# Nanobody design against a LAGLIDADG homing endonuclease domain

The target was a LAGLIDADG homing endonuclease domain-containing protein from an unclassified Candidatus Omnitrophota bacterium, and the sequence used may be a single domain of it. The binder was a 125-residue nanobody (VHH). All structures and binding effects described here were computed, and none were measured.

Target sequence: MTEMSPENVSGYVTGEGCFYAESGYDSKYKLKHRIRLAFCIEVRVDDRILLDMVKKQLGCGNVYSLDFGRYKGYEAKNWRPHVKLRISNFEDLFNKVIPFFKQHNLFGVKKQAFDIFYEIAEAIKNKKHLEEKGLEEIKALVKQLHELNKKGL

Starting nanobody: DVQLVESGGGLVQPGGSLRLSCAASGRTDGIDETGWFRQAPGKEREFVVAISRSGRTQDAVSLEGRFTISRDNAKNTVYLQINSLRPEDTAVYYCASARPTFFGELSSVDDADYWGQGTLVTVSS

The predicted pose of the binder on its target:
């Protein structure tokens, strides 16, 4: 098999994907907070091809490797080289990633995480993060998503 | 409040090498990562490689390790060594830097807080 089917991707992401959100201070914003979303997969370097296949199906994202520079005198304790696919552009998340997983089901805790992630994305699309009440609701969803992500780890 | 100035671009032959520099000035004490992006004519700006204060590097896997980043903390300067240059490496190369990221490493345009104006690298065909 030279590529993943959409259902191969959804099955793989059910096991290995992460839907992530952060609320953080940013003085550039009216309410001093920026909400950021990301979708990520991290694998061992010898599994890079899997991330290339997922990126091809989603049509977006950056695939990169990490190296802690053991030849530069820095100590990379127990860290092994990894490859990551990360999608953090909101338009790509909202127009490519979310529709994909609405059409190709996720399961278990990952489905629950995706549902919260989607709710946050919709609130951002509708500019609810620009009002105090909306921002507080989004922050609660971010916390809920963090708790689900801890459970899956 | 951070300025990034690239230098070292130019015309090179296929198979050659080139070293780009990115000097940072201004309020650099909050910068955690610095890296390089490139934009070929008619294409989107793409990630090439980045380095953190601690020396962790990340690089776009599609570039097959031909791009090496290093830094000189005393000069607030990072370097991009480009080896085995090919015509498809022709692009404007941009330095970018970022404060600590919440999701991970500087690896996409959306992660960058500051940009240089770019330096053109042309590889003759």
């Amino acid at each position: 098999m030279t590529e993943m089917s959409p259902e191969n991707v959804s099955g793989y992401v059910t096991g290995e994907g992460c839907f992530y959100a952060e609320s953080g201070y940013d003085s550039k914003y009216k309410l001093k907070h920026r909400i950021r979303l990301a979708f990520c997969i991290e694998v061992r370097v010898d599994d890079r091809i899997l991330l290339d296949m997922v990126k091809k199906q989603l049509g977006c994202g950056n695939v990169y490797s990490l190296d802690f520079g053991r030849y530069k005198g820095y100590e990379a304790k127990n860290w092994r080289p990894h490859v990551k696919l990360r999608i953090s552009n909101f338009e790509d998340l909202f127009n490519k990633v979310i529709p994909f997983f609405k059409q190709h089901n996720l399961f278990g805790v990952k489905k629950q995480a995706f549902d919260i992630f989607y709710e946050i994305a919709e609130a951002i699309k509708n500019k609810k993060h620009l009002e105090e009440k909306g921002l507080e609701e989004i922050k609660a969803l971010v916390k809920q998503l963090h708790e689900l992500n801890k459970k899956g780890l | 409040d951070v300025q990034l100035v690239e230098s070292g671009g130019g015309l090179v032959q296929p198979g050659g090498s080139l070293r780009l520099s990115c000097a940072a000035s201004g309020r650099t004490d909050g910068i955690d990562e610095t890296g390089w992006f490139r934009q070929a004519p008619g294409k989107e700006r793409e990630f090439v490689v980045a380095i953190s204060r601690s020396g962790r590097t990340q690089d776009a896997v599609s570039l097959e390790g031909r791009f090496t980043i290093s830094r000189d903390n005393a000069k607030n300067t990072v370097y991009l060594q480009i080896n085995s240059l090919r015509p498809e490496d022709t692009a404007v190369y941009y330095c970018a830097s970022a404060r600590p990221t919440f999701f991970g490493e500087l690896s996409s345009v959306d992660d960058a807080d500051y940009w240089g104006q770019g330096t053109l690298v042309t590889v003759s065909s």

Residues are numbered sequentially along each chain, without an antibody scheme. The site lay mainly on the target's β-strands. One part, from Asn62 to Phe68, faced the nanobody's CDR2 and nearby framework. The other faced CDR3 and included Tyr20, Glu22 and the basic residues Arg36, Lys84 and Arg86.

In each step, a script mutated the template, meaning the best design up to that point, and the variant was compared with it. All mutations were in the nanobody.

## 1. Arg56→Lys + Asp111→Asn

These mutations were predicted to be severely damaging. In the template, Arg56 of CDR2 rested against the target's Phe68, and Asp111 of CDR3 formed salt bridges with the target's Arg36 and Arg86. Lysine lacks arginine's flat guanidinium group, and asparagine lacks aspartate's charge. The variant could not be placed reliably on the target, so it was unclear which difference mattered. The starting design remained the template.

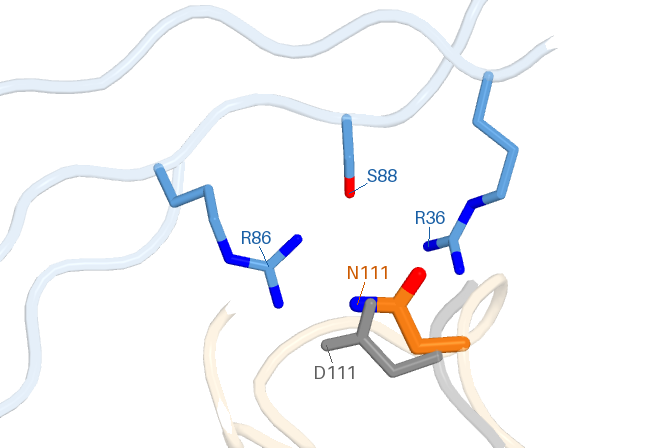
Asp111→Asn, overlaid on the template's pose near Arg36, Arg86 and Ser88, with the old side chain gray, the new one orange and target residues blue. Dashes in these pictures mark polar contacts in a single prediction; a bond that most other predictions lack is treated as absent in the text.

## 2. Glu105→Trp + Asp110→Leu

The modelled interface deteriorated sharply with this CDR3 pair. Glu105 had made a salt bridge to the target's Lys84, hydrogen-bonded to Tyr64 and lain against Leu66, while Asp110 had touched the target's Asn89. Swapping both acids for hydrophobic residues plausibly suited this basic, polar surface poorly, but no dependable binding geometry emerged to confirm it. Neither mutation was kept.

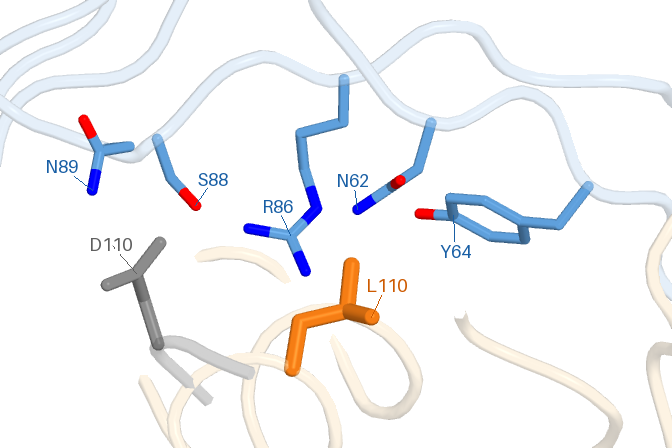
Asp110→Leu, superimposed on the template's pose beside the target's Arg86, Ser88 and Asn89.

## 3. Ser107→Lys + Asp110→Asn

This combination gave a large predicted loss and was dropped. Ser107 in CDR3 had sat against the target's Tyr64, with hydrogen bonds to Arg86 and, through its backbone, Asn62. Lysine would put a long, positive side chain near Arg86, just as position 110 gave up its negative charge. Crowding or repulsion was a reasonable guess, though the variant's placement was too uncertain to tell.

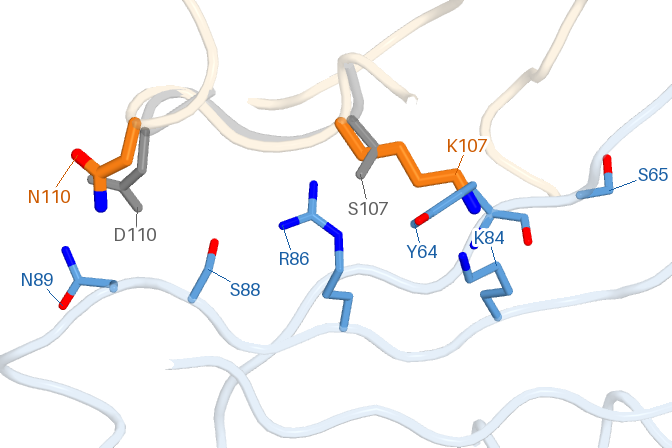
Ser107→Lys + Asp110→Asn, laid over the template's pose among the target's Tyr64, Lys84, Arg86 and Asn89.

## 4. Asp59→Ser + Asp111→Tyr

Predicted affinity was much lower, and the template stood. Asp59 in CDR2 had paired with the target's Ser65 backbone to backbone, a bond that serine could also make in principle. Tyrosine at 111 replaced a small acid beside the target's arginines with a bulky ring. That looked the more disruptive change, but without a trustworthy model of the complex the two could not be separated.

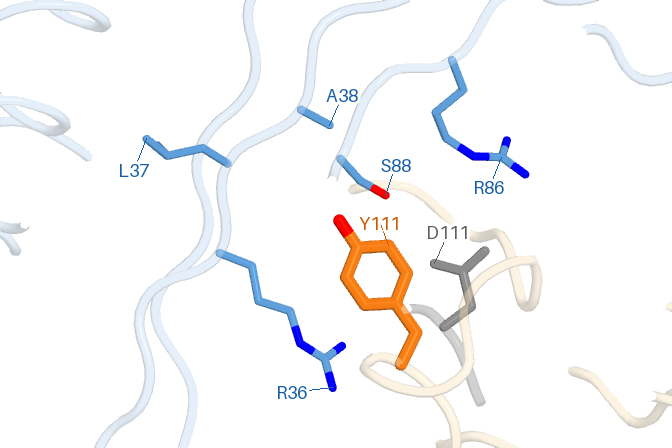
Asp111→Tyr, shown with the target's Arg36, Arg86 and Ser88.

## 5. Phe103→Trp + Asp110→Leu

The modelled interaction got far weaker. Phe103 of CDR3 had nestled among the target's Tyr20, Ala21, Glu22, Arg36, Leu37 and Ala38, where a larger ring might not fit. However, Leu110 had also been present in step 2 and could have been responsible. Again no credible bound arrangement was found, and both mutations were discarded.

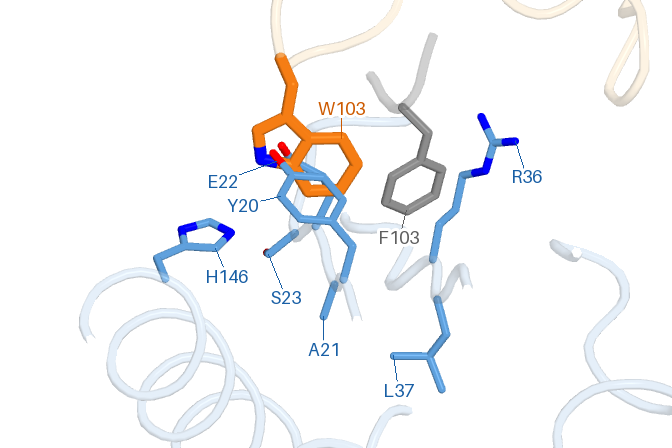
Phe103→Trp, overlaid on the template's pose near the target's Tyr20, Glu22, Arg36 and Leu37.

## 6. Asp59→Thr + Phe102→Leu

This pair was predicted to be advantageous and became part of the template. Thr59 kept the backbone pairing with the target's Ser65 and added further hydrogen bonding to it, and the nanobody's Glu64 also reached Ser65. In CDR3, Leu102 lay against the target's Glu22 as phenylalanine had, and now hydrogen-bonded to it through its backbone. Threonine's preference for strands may have steadied the pairing, or the smaller leucine may have let the loop settle closer. Neither mutation was tested alone.

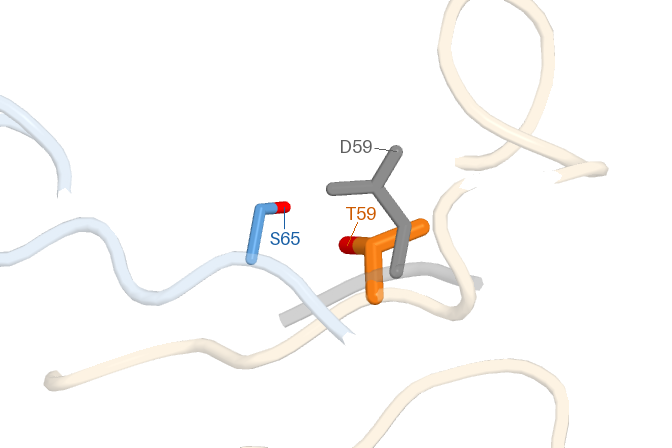
Asp59→Thr next to the target's Ser65.

## 7. Ser108→Asn

The mutation was predicted to be tolerated, with no clear gain, and was not adopted. Ser108 in CDR3 had hydrogen-bonded to the target's Ser88, whereas asparagine only grazed Ser88 and Asn62. That bond therefore seemed dispensable, at least with another small polar residue in place.

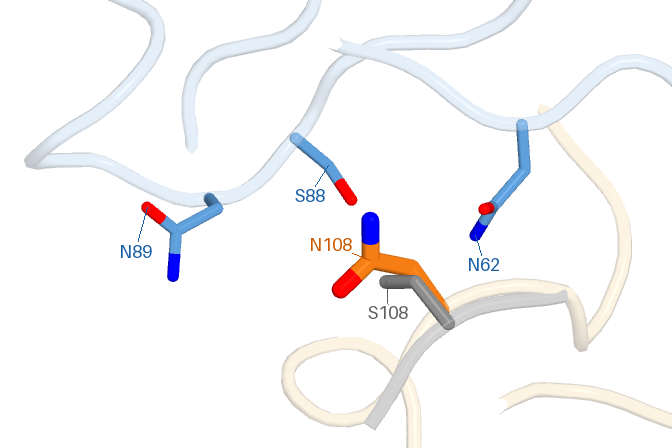
Ser108→Asn near the target's Asn62, Ser88 and Asn89.

## 8. Arg53→Ala + Asp111→Gln

Predicted affinity was essentially unchanged, so the template stayed. Arg53 in CDR2 had only brushed the target's Tyr71, leaving alanine little to lose. Gln111 gave up the salt bridge to the target's Arg86 and the hydrogen bond to Ser88, while the nanobody's Asp110 switched its hydrogen bond from Asn89 to Ser88. The nanobody's Asp113 also moved away from the target's like-charged Asp26. These shifts may have compensated, and a charge at 111 was evidently not essential in this setting.

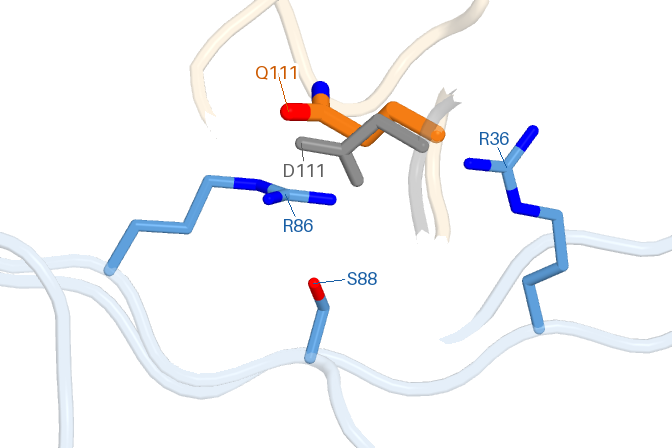
Asp111→Gln beside the target's Arg36, Arg86 and Ser88.

## 9. Arg56→His + Ser108→Leu

A large predicted loss followed, and the pair was rejected. His56 left the target's Phe68 for Gly69 and Arg70, and Leu108 made no lasting contact in place of serine's bond to Ser88. CDR2 gained hydrogen bonding to the target's Asp67, but CDR3 loosened: Thr101 lost its bond to the target's Glu22, and Glu105 lost its contact with Leu66 and its backbone bond to Arg86. The gains around CDR2 apparently could not offset this.

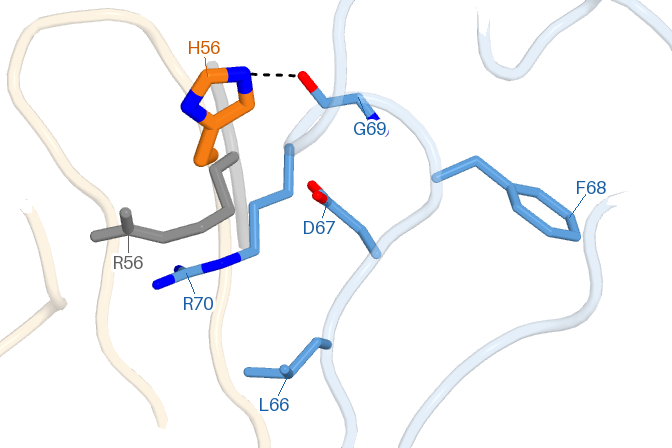
Arg56→His along the target's Asp67, Phe68, Gly69 and Arg70.

## 10. Ser54→Gly

The modelled interface was neither better nor worse, and the mutation was not carried forward. Serine and glycine at this CDR2 position both just skimmed the target's Tyr71, consistent with a peripheral role. A salt bridge appeared between the nanobody's Asp113 and the target's Arg36 without evident benefit.

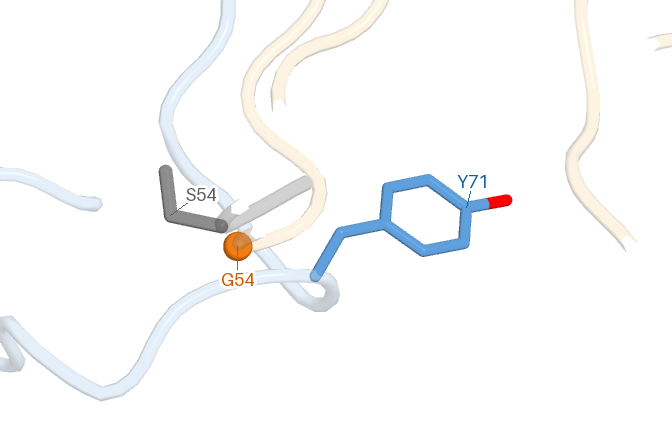
Ser54→Gly near the target's Tyr71.

## 11. Gly104→Glu + Asp111→Glu

These CDR3 mutations were predicted to be damaging, and the template was retained. Gly104 had lightly touched the target's Lys84, but glutamate there found no steady partner. Glu111 preserved aspartate's bonds to the target's Arg86 and Ser88 and also packed against Ser88. Meanwhile the nanobody's Thr101 lost its hydrogen bond to the target's Glu22. Since position 111 kept its contacts, the likelier cause was a loop disturbed by losing its flexible glycine.

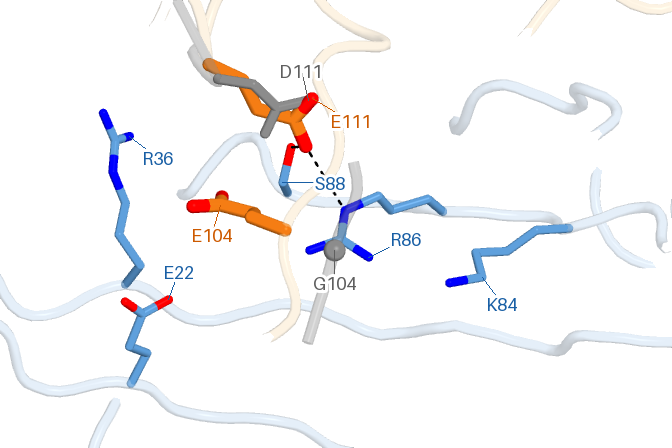
Gly104→Glu + Asp111→Glu, with the target's Glu22, Lys84, Arg86 and Ser88.

## 12. Gln58→Ala

The modelled interaction got stronger, and Ala58 joined the template. Like glutamine, alanine at this CDR2 position rested on the target's Tyr64. The new contacts arose in CDR3, where Phe103 gained backbone hydrogen bonds to the target's Lys84 and Arg86 and packed against Arg86. A methyl group seemed enough for Tyr64, and removing the longer side chain may have let the nanobody seat better.

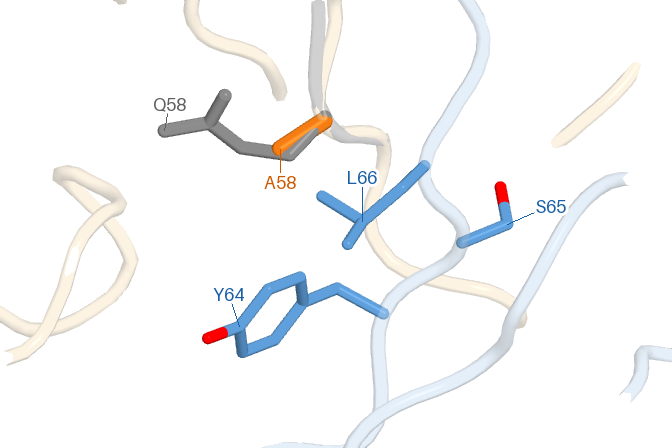
Gln58→Ala beside the target's Tyr64, Ser65 and Leu66.

## 13. Thr101→Ser + Asp111→Glu

This CDR3 pair brought a predicted gain, and both mutations were carried forward. Threonine had hydrogen-bonded to the target's Glu22, and serine reached Arg36 as well. Glu111 retained the bonds to the target's Arg36, Arg86 and Ser88 and added packing on Ser88. The gain came even though the nanobody's Phe47 left the target's Tyr64 and Phe103 lost some contact with Lys84 and Arg86. The credit could not be divided, but Glu111's presence here strengthened the suspicion that Glu104 had caused the loss in step 11.

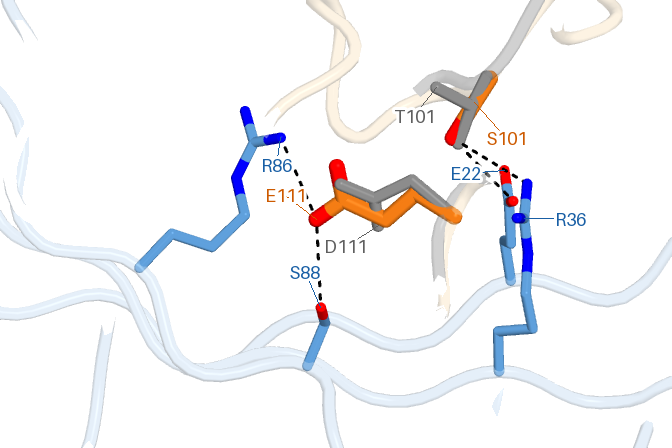
Thr101→Ser + Asp111→Glu among the target's Glu22, Arg36, Arg86 and Ser88.

## 14. Ser101→Ile

Predicted affinity was lower, so serine was kept. Isoleucine, which has no hydroxyl, lost the hydrogen bonds to the target's Glu22 and Arg36 and made only glancing contact with Arg36 and Arg86. The neighbouring Leu102 and Phe103 also lost contacts with Glu22, and Leu102 left the target's His146. This single mutation suggested that a small hydroxyl-bearing residue between the target's charges helped hold that stretch of CDR3 in place.

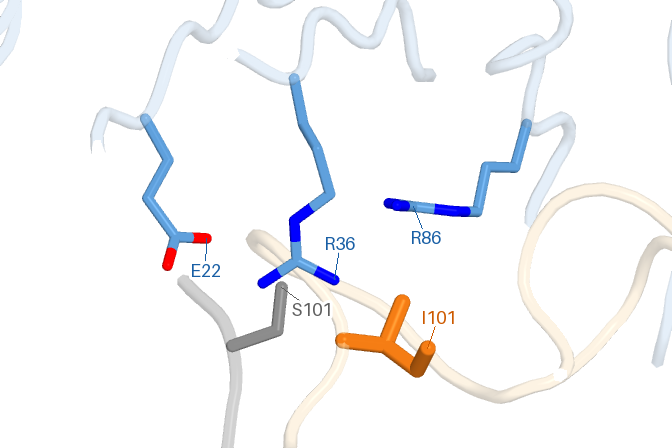
Ser101→Ile near the target's Glu22, Arg36 and Arg86.

## 15. Gly55→Phe + Ser107→Tyr

The modelled interface deteriorated markedly, and neither mutation was retained. Gly55 in CDR2 had skirted the target's Asp67 and Phe68, and phenylalanine merely brushed Arg70. Tyr107 spread across the target's Tyr64, Leu66, Lys84 and Arg86 but lacked serine's hydrogen bonds to Asn62 and Arg86. Despite some new packing elsewhere, the nanobody's Ala58, Thr59 and Leu102 all lost contacts. The added bulk probably shifted the binder out of its close fit.

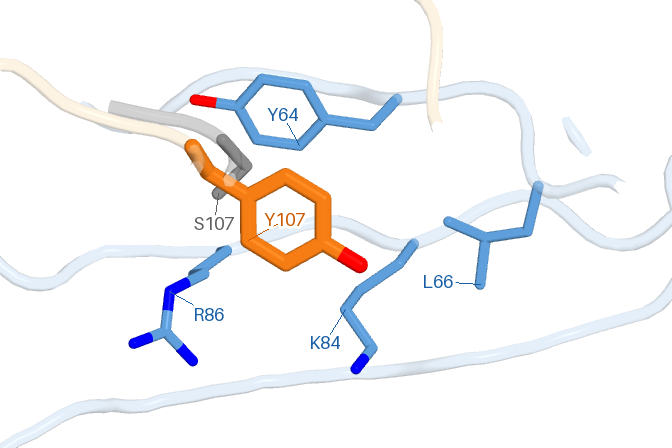
Ser107→Tyr against the target's Tyr64, Leu66, Lys84 and Arg86.

## 16. Arg56→Lys + Ser108→Pro

The result was a large predicted loss, leaving the template unchanged. Lys56 still lay against the target's Phe68, while Pro108 exchanged serine's bond to Ser88 for packing on Tyr64. Within CDR3, Phe103 lost its backbone bond to the target's Arg86, Glu105 its bond to Tyr64, and Leu102 its contact with His146. Proline's rigid backbone may have distorted the loop. Lys56 could not be cleared, however, since it had also featured in step 1.

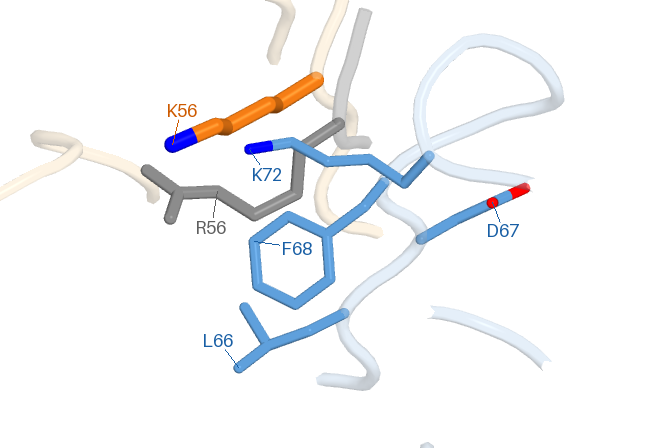
Arg56→Lys near the target's Leu66, Asp67, Phe68 and Lys72.

## 17. Asp110→Ser + Asp113→Ile

These CDR3 substitutions were predicted to be highly damaging and were not kept. Ser110 stayed in touch with the target's Ser88 and Asn89, though its hydrogen bonding moved from Asn89 to Ser88. Ile113 lost aspartate's salt bridge to the target's Arg34 and its backbone bond to Lys28. Like-charge encounters between the nanobody's Asp113 and the target's Asp26, and between the nanobody's Arg99 and the target's Arg34, disappeared too. That relief was apparently outweighed by removing acids from beside a basic surface.

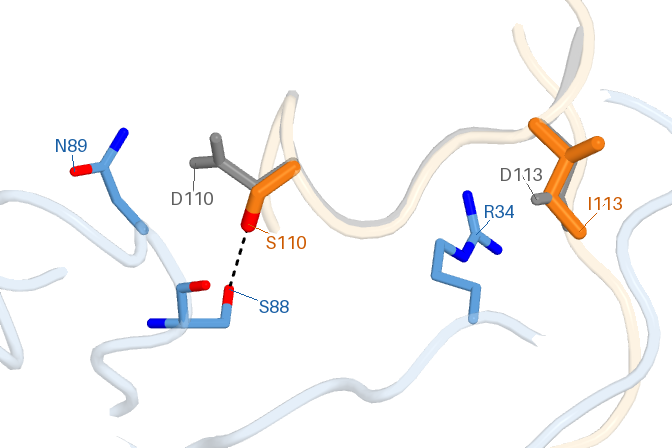
Asp110→Ser + Asp113→Ile, with the target's Arg34, Ser88 and Asn89.

## The best design

The best design was the template from step 13, carrying Gln58→Ala + Asp59→Thr + Thr101→Ser + Phe102→Leu + Asp111→Glu. Its predicted affinity was far higher than the starting nanobody's, and its interface was modelled with confidence.

Final nanobody: DVQLVESGGGLVQPGGSLRLSCAASGRTDGIDETGWFRQAPGKEREFVVAISRSGRTATAVSLEGRFTISRDNAKNTVYLQINSLRPEDTAVYYCASARPSLFGELSSVDEADYWGQGTLVTVSS

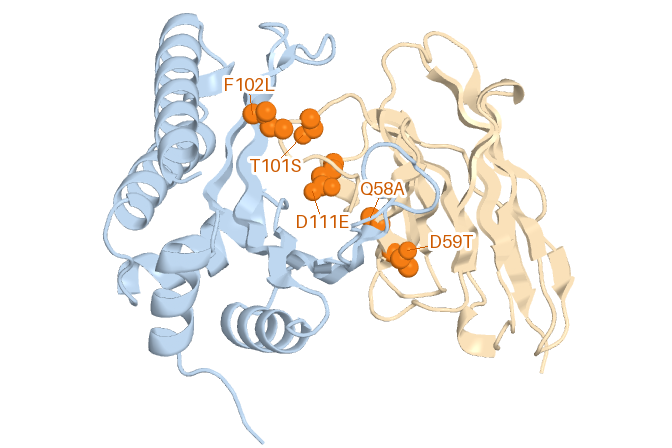
The whole final complex, with the target pale blue, the nanobody pale orange and the side chains that differ from the start as orange spheres.

## What the predictions favored for this target

Along the target's strand from Val63 to Asp67, the predictions favored backbone pairing through the nanobody's Thr57, Thr59 and Val61. Alanine suited position 58 over the target's Tyr64, and arginine at 56 rested on Phe68. Nanobody positions 53 and 54 appeared to contribute little.

In CDR3, the favored arrangement had a small hydroxyl at 101 between the target's Glu22 and Arg36, leucine at 102, and phenylalanine at 103 against the target's Tyr20, Leu37 and Ala38. Glu105, Glu111 and Asp113 met the target's Lys84, Arg86 and Arg34, although neutral glutamine was tolerated at 111 in one pair. Small polar residues at 107, 108 and 110 matched the target's Asn62, Ser88 and Asn89.

The predictions argued most directly against hydrophobic isoleucine at 101. Losses also accompanied bulky residues at 55, 107 and 111, tryptophan at 103 or 105, leucine or proline at 108, and every replacement of Arg56, Gly104, Asp110 or Asp113. Those mutations were all made in pairs, so each remained a caution and not an isolated effect.